# A nanobody on an acidic helical face of DNA polymerase III subunit beta

The surface this nanobody covers is helical and rich in acidic side chains, with a stretch of small and nonpolar residues running through it. It belongs to a target listed as DNA polymerase III subunit beta from Porphyromonas macacae, and the sequence may represent just one domain.

Target sequence: MNNVLKITKVNPSKELIGKLEALLANMQIFYTNLRALHWHIEGKQFFELHKQYENLYDEMAEQIDEVAERLLQLGAKPENKFSEYLKISSIKEIGKISDAKEGIAIVEEGYGVLISLEREIIDAAEPVKDEVTTDLMVGFLGGQEKLIWMLNAYKG

Starting nanobody: QVQLVETGGGLVQTGGSLRLSCKASGRTFGIINMGWFRQAPGKERDFVAKIYSYVPKTTYADSVKGRFTISRDNASNMVYLLMNNLKPEDTAVYYCAALVKVRREGGKRRRVIYWGQGTQVTVSS

In silico complex, binder last:
Amino acid sequence: MNNVLKITKVNPSKELIGKLEALLANMQIFYTNLRALHWHIEGKQFFELHKQYENLYDEMAEQIDEVAERLLQLGAKPENKFSEYLKISSIKEIGKISDAKEGIAIVEEGYGVLISLEREIIDAAEPVKDEVTTDLMVGFLGGQEKLIWMLNAYKG
Amino acid sequence: QVQLVETGGGLVQTGGSLRLSCKASGRTFGIINMGWFRQAPGKERDFVAKIYSYVPKTTYADSVKGRFTISRDNASNMVYLLMNNLKPEDTAVYYCAALVKVRREGGKRRRVIYWGQGTQVTVSS
Repeated sequence: MNNVLKITKVNPSKELIGKLEALLANMQIFYTNLRALHWHIEGKQFFELHKQYENLYDEMAEQIDEVAERLLQLGAKPENKFSEYLKISSIKEIGKISDAKEGIAIVEEGYGVLISLEREIIDAAEPVKDEVTTDLMVGFLGGQEKLIWMLNAYKG
Repeated sequence: QVQLVETGGGLVQTGGSLRLSCKASGRTFGIINMGWFRQAPGKERDFVAKIYSYVPKTTYADSVKGRFTISRDNASNMVYLLMNNLKPEDTAVYYCAALVKVRREGGKRRRVIYWGQGTQVTVSS
């Protein structure tokens, strides 16, 4: 048994680990998409969206680290190859998007994928009593769902 | 900052019922879960029940399963603990608690537990 698992007193399932790995991969692709949106945004909404996209990928970088470190705490080794992230992720790379409406749709779709995975992870954590992972996922959900509400209000 | 205020404690006879209430105020958006702990004289503070934000998940201590029910009213930011079939061993100070994701200035996000001041529940035989 991995020494980390003995200390943390959690015996994670392959399902839980696999879903956390999927979340990590999706977050990494989404992170890069947010940076591309930040770089290429043009038009009347530039000042607002340029800053907002930056705030989003900064927060995503923190969440990526939290997921990777949780995988380590559970005795797994987080994937670090972007070629492997691309195979695993359901979020796909984007082109050079300058249009605000397109960019907002991309952000909403990406968070939709992450929110769905996070809820699945909560379900997978329950049988193995991994409350630390549940706490982490609920913490992500709160901010991400607030963002979706704010983006919908922004579109009018 | 999250402030928690408990109400509903008191004296009740064995077999009776009480409903505790906890109002959360302040920066409540970051609340991950809320719940109840209790502390009998001379003992450590013990978990009773919790309810998660954003997902339909509750957890109970074995000693209260089937007797206690935790619920929430999102419109009022209230969390309730309905305590049925009370026993003398349920006598304790009951504390409302919230696990909150906070951002420290210039630093990473972290999780902090906020506590209410407690409310006394006494179950007489």

Numbering runs sequentially along each chain, without an antibody scheme. Every structure and outcome here is computed, and none has been checked by experiment.

In the starting model, CDR1 and CDR2 lie over the target's T134, D135, V138 and G139, reaching out to R119, E126, E131 and K146. CDR3 extends arginines toward the target's E59, E62 and E66. Each mutant is built on the running best and compared with it, and every swap is in the nanobody.

## The face beneath CDR1 and CDR2

The predicted interaction between the target and the K50S+V55Y mutant suffers badly. In the starting design, CDR2's K50 forms a salt bridge with target E131, while V55 grazes target R119, I122, V138 and L141. The mutant cannot be placed reliably, so there are no new contacts to read. Losing the charge pair or crowding in a tyrosine could each be responsible.

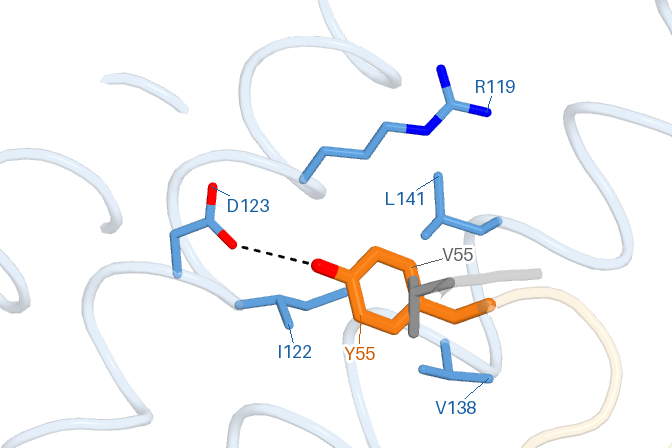
V55Y near target R119, I122, V138 and L141, with the old side chain in gray, the new one in orange and the target's residues in blue. In every panel, a dashed line is a polar contact in that particular model; a bond that most other predictions lack is treated as absent in the text.

I32P is predicted to bind far more loosely than the running best. I32, in CDR1, rests against target D135, V138 and G139, and with proline the model finds no trustworthy arrangement. Proline has less reach and constrains the backbone, so it may both uncover this patch and distort the loop.

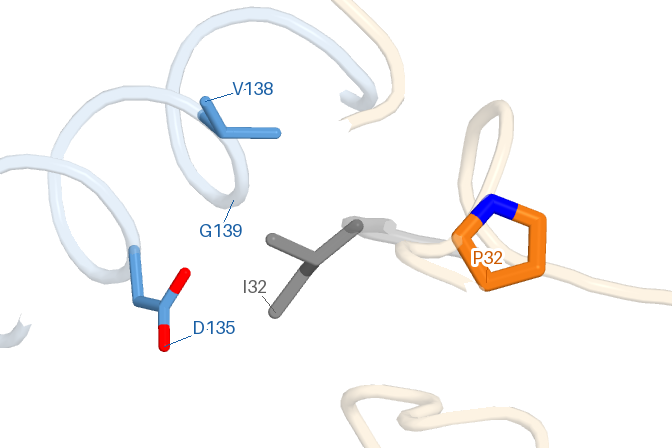
I32P beside target D135, V138 and G139.

The computed verdict on F29R+L99V is strongly detrimental. CDR1's F29 lies against target K146 and CDR3's L99 against target D135, and the mutant has no dependable binding geometry. Arginine could be repelled by the lysine, and valine may be too short to replace leucine, but the two effects cannot be separated.

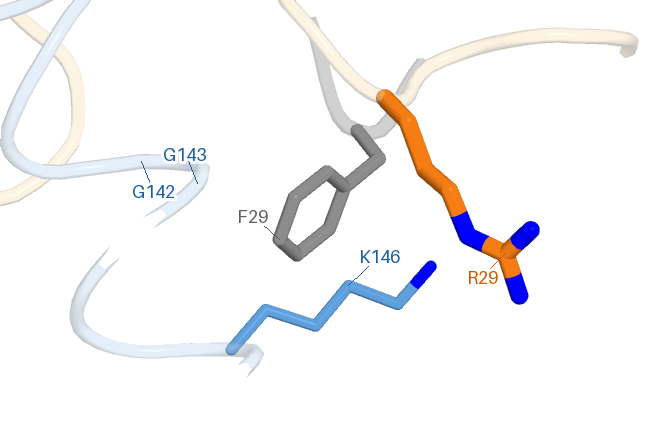
F29R near target G142, G143 and K146.

With Y52E, the modelled interaction suffers severely. CDR2's Y52 covers target T134, D135 and V138 and hydrogen-bonds to D135, whereas the glutamate mutant gives no credible complex. The swap removes a broad ring and brings negative charge toward an aspartate, and both probably hurt. The starting design is still the running best.

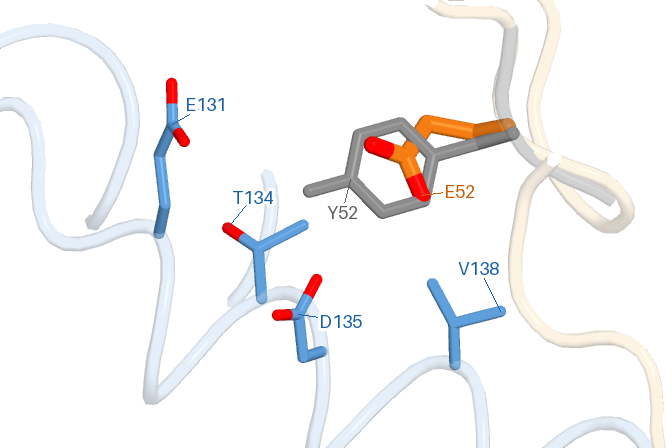
Y52E laid onto the earlier design's pose, with target E131, T134, D135 and V138.

## The K146 edge and the D135 patch

F29D+R110I is probably tighter than the running best, according to the prediction. The nanobody's D29 makes a salt bridge with target K146, where phenylalanine only leaned on it, and CDR3's K101 gains a hydrogen bond to the backbone of target G139. Position 110 has no lasting contact as either arginine or isoleucine. The charge pair is an attractive explanation, but an indirect effect of I110 on CDR3 is also possible. Both swaps are carried forward.

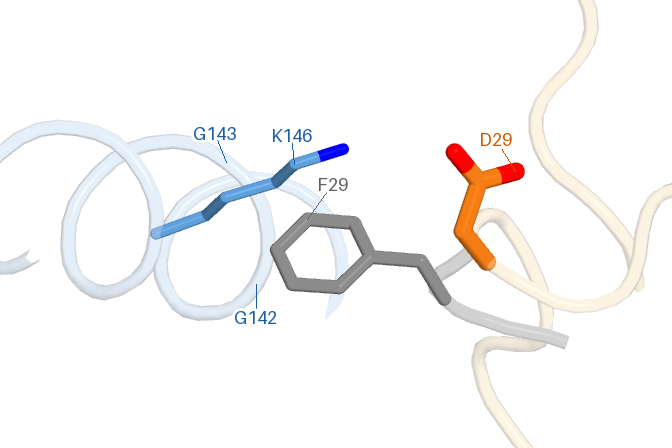
F29D near target G142, G143 and K146.

For S53E+L99H, the computed verdict is detrimental. The nanobody's position 53 only brushes target V138, before and after. H99 keeps leucine's contact with target D135 and adds a hydrogen bond to it, so the contacts do not explain the setback. Burying a polar ring, or adding an acid near an acidic surface, may cost more than that bond returns.

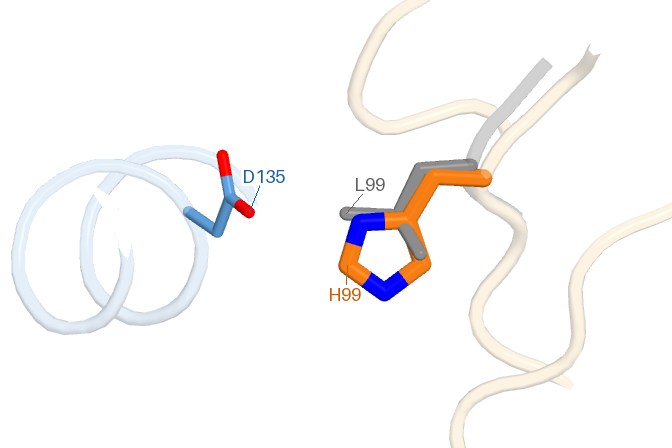
L99H beside target D135.

The predicted interaction suffers greatly with Y52R. The arginine keeps touching target T134 and makes salt bridges with E131 and D135, but gives up tyrosine's contact with V138. Around it, the nanobody's K50 gains a bridge to target D135 and K57 moves from target T134 to I122, while I32 and K101 lose their contact and hydrogen bond, respectively, with target G139. I infer that the extra charge pairs cannot make up for the ring's fit.

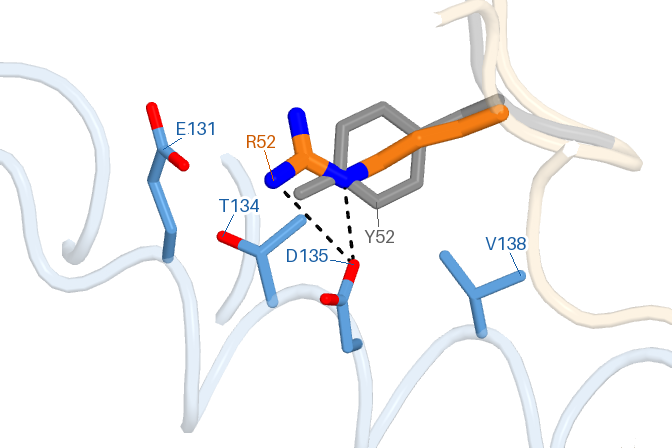
Y52R among target E131, T134, D135 and V138.

## The acidic flank and the E131 region

R109F is expected to bind more tightly than the running best, and it is carried forward. In that design, CDR3's R109 forms a salt bridge with target E59; the phenylalanine lies against the same glutamate instead. An exposed salt bridge competes with water and often contributes little, so a ring covering the glutamate's methylene groups may be the better bargain.

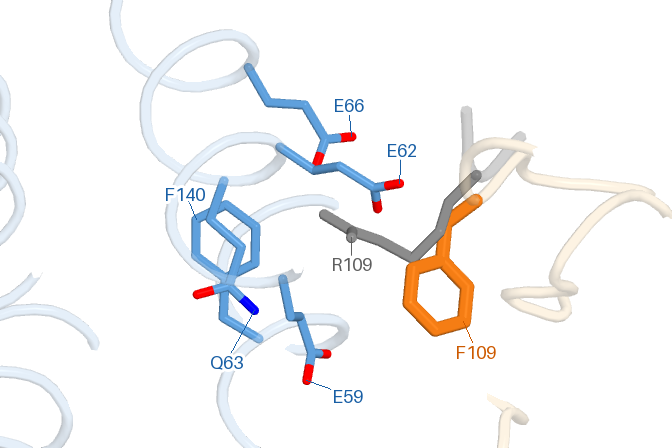
R109F near target E59, E62, Q63, E66 and F140.

Y52R, now alongside F109, draws a computed verdict of strongly detrimental. Arginine again bridges target E131 and D135 and touches T134, leaving V138 behind. The nanobody's K57 again trades target T134 for I122, this time adding a bridge to D123. No contacts with target G139 are lost here, which points toward the missing tyrosine itself as the common problem.

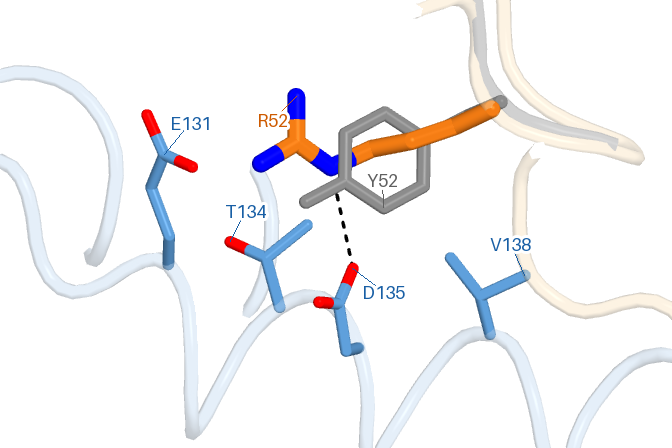
Y52R with target E131, T134, D135 and V138 around it.

The modelled interaction is essentially unaffected by E105R. Neither residue at this CDR3 position makes persistent contact with the target. Reversing a charge outside the interface seems to buy nothing, even against so acidic a partner, and E105 stays.

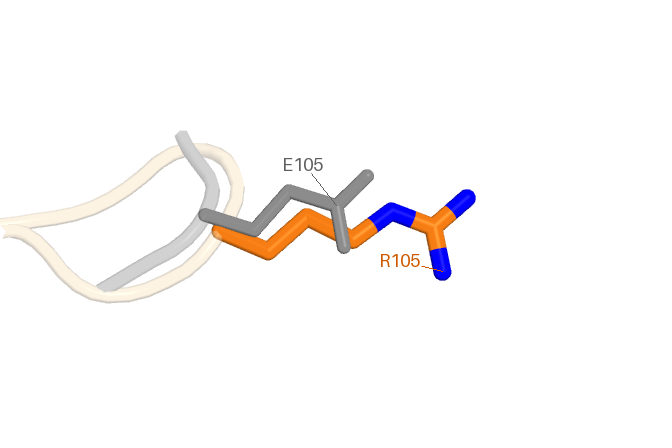
E105R, with no target residue close enough to be drawn.

T59I comes out as probably tighter in the prediction, and it joins the running best. CDR2's threonine only skims target E131, while isoleucine settles against it. As with F109, a nonpolar side chain meets a glutamate, and the likely benefit is fuller contact along its carbon stem, here with the nanobody's K50 still pairing with the charge.

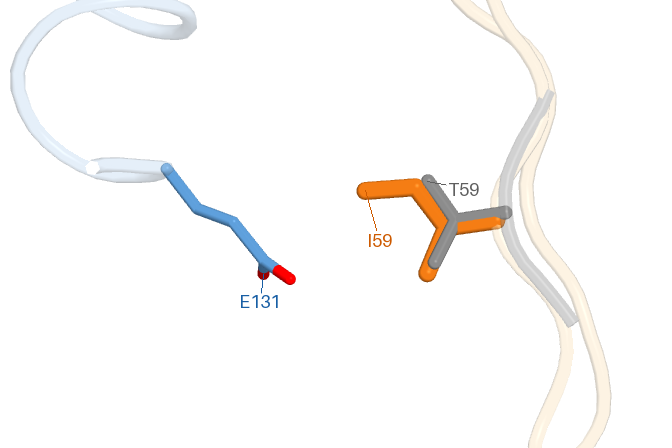
T59I beside target E131.

## Between D135 and E66

The computed verdict on Y52R+R111E is strongly detrimental. Gone are the tyrosine over target T134, D135 and V138 and the arginine with which CDR3 bridges target E66, and the mutant has no reliable placement. Y52R is damaging enough alone to account for the result. E111 may add repulsion, but this mutant cannot show that.

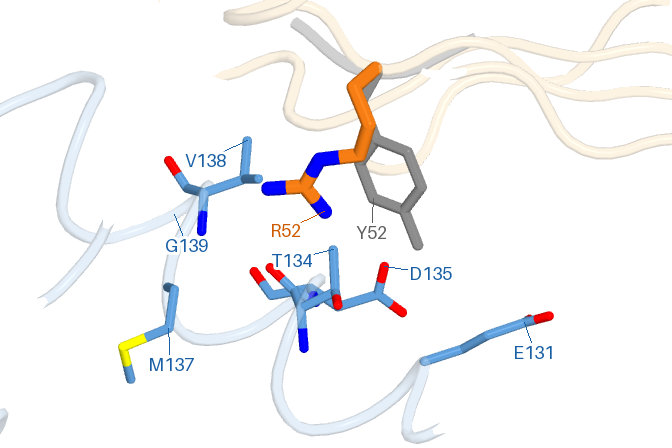
Y52R laid onto the earlier design's pose, with target E131, T134, D135, M137, V138 and G139.

With L99E, the predicted interaction suffers heavily. Where leucine sat against target D135, there is now one carboxylate close to another. The nanobody's K50 picks up a bridge to D135 and Y54 a contact with target V138, while R111 loses its bridge to target E66. Repulsion at a partly covered aspartate is the most plausible cause.

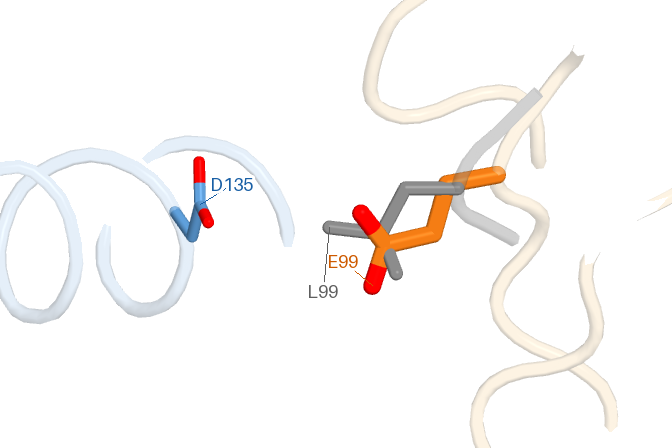
L99E beside target D135.

Y52S is predicted to be much looser than the running best. Serine scarcely reaches target T134 and V138 and makes no hydrogen bond to D135. It introduces no charge, so electrostatics cannot be the whole story at this position. Glutamate, arginine and serine all lack the ring that appears to fill the space and deliver a hydroxyl to the aspartate.

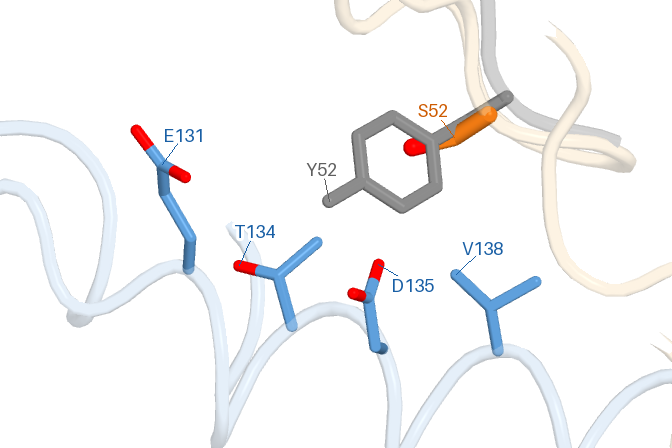
Y52S among target E131, T134, D135 and V138.

For K108R+R111N, the computed verdict is inconsequential. CDR3's K108 lies against target E62, whereas R108 holds no lasting contact. N111 gives up the bridge to target E66 and only glances off D135. Unless the swaps offset each other, neither original contact contributes much. The running best is unchanged.

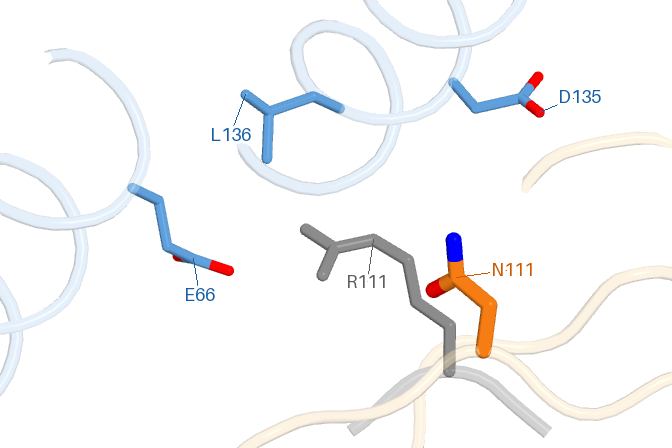
R111N near target E66, D135 and L136.

## The rim of the interface

The predicted interaction is about the same with D29E. The longer CDR1 side chain keeps the negative charge but only grazes target K146, without aspartate's salt bridge. That argues against crediting the earlier F29D+R110I gain to this particular bridge, though a nearby negative charge may still help. D29 stays.

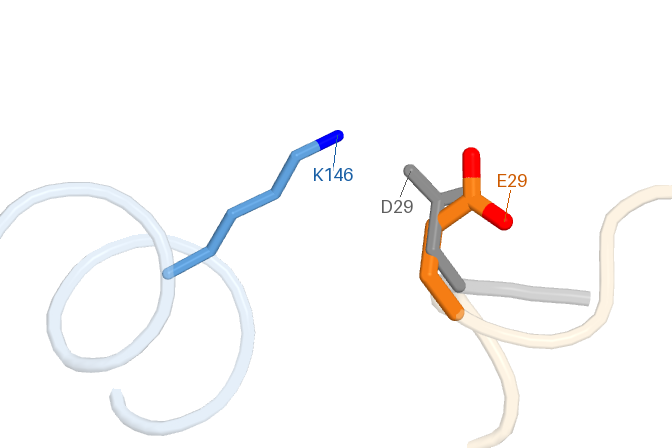
D29E beside target K146.

R111H is probably indistinguishable from the running best in modelled binding. Histidine rests against target D135 instead of bridging E66, and the nanobody's F109 loses its contact with target E59. Together with the asparagine mutant, this suggests that the E66 bridge is dispensable. The lost F109 contact carries no evident penalty, so direct contact may not fully explain that residue's benefit. The swap is not kept.

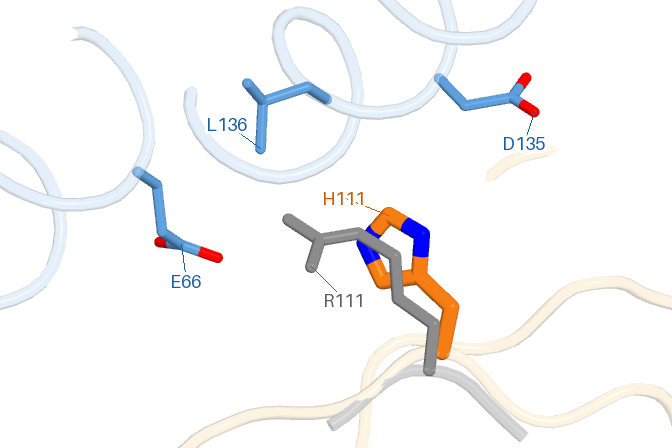
R111H near target E66, D135 and L136.

The computed verdict on Y54F is inconsequential. Both CDR2 rings lie against target G142, and the backbone hydrogen bond with target R119 survives, so the hydroxyl appears unnecessary. The nanobody's D29 loses its bridge to target K146 and K108 its contact with target E62, again suggesting that these outer contacts are expendable. Y54 stays.

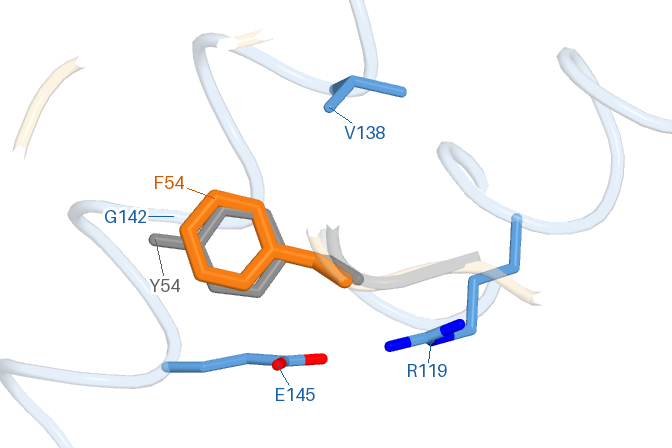
Y54F with target R119, V138, G142 and E145.

## What this surface wants

The overall best is F29D+T59I+R109F+R110I. It is predicted to bind far better than the starting nanobody, and its interface is modelled with confidence.

Final nanobody: QVQLVETGGGLVQTGGSLRLSCKASGRTDGIINMGWFRQAPGKERDFVAKIYSYVPKTIYADSVKGRFTISRDNASNMVYLLMNNLKPEDTAVYYCAALVKVRREGGKFIRVIYWGQGTQVTVSS

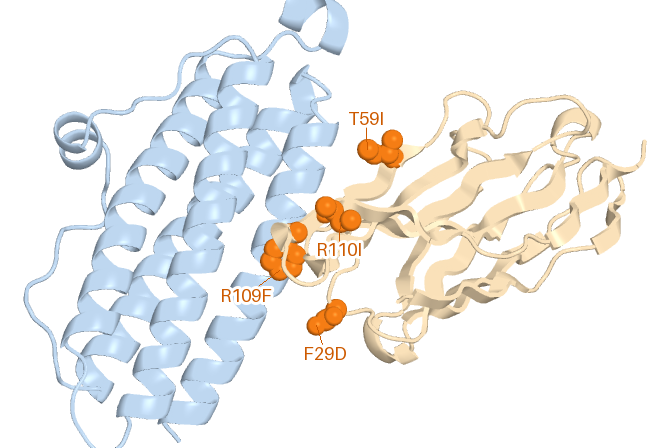
The whole final complex, with the target in pale blue, the nanobody in pale orange and the side chains that differ from the start as orange spheres.

The predictions favor a closely fitted core over target T134, D135, V138 and G139. In the nanobody, that means tyrosine at 52, supplying both a ring and a hydrogen bond, with isoleucine at 32 and leucine at 99. N33 and K101 add hydrogen bonds, and K50, K57 and R103 pair with target E131, E126 and E62, though none of these five is tested alone.

Around that core, the predictions favor nonpolar side chains beside the target's glutamates: isoleucine at nanobody position 59 against target E131, and phenylalanine at 109 near target E59. Either acid serves at 29, facing target K146, although the gain there is shared with I110. Position 54 accepts either aromatic ring tried, and 105, 108 and 111 show some tolerance.

They disfavor proline at 32, an acid at 99, and small or charged replacements for Y52. Above all, they give no reason to add positive charge simply because the target is acidic: new salt bridges do not compensate for a poorer fit at the centre.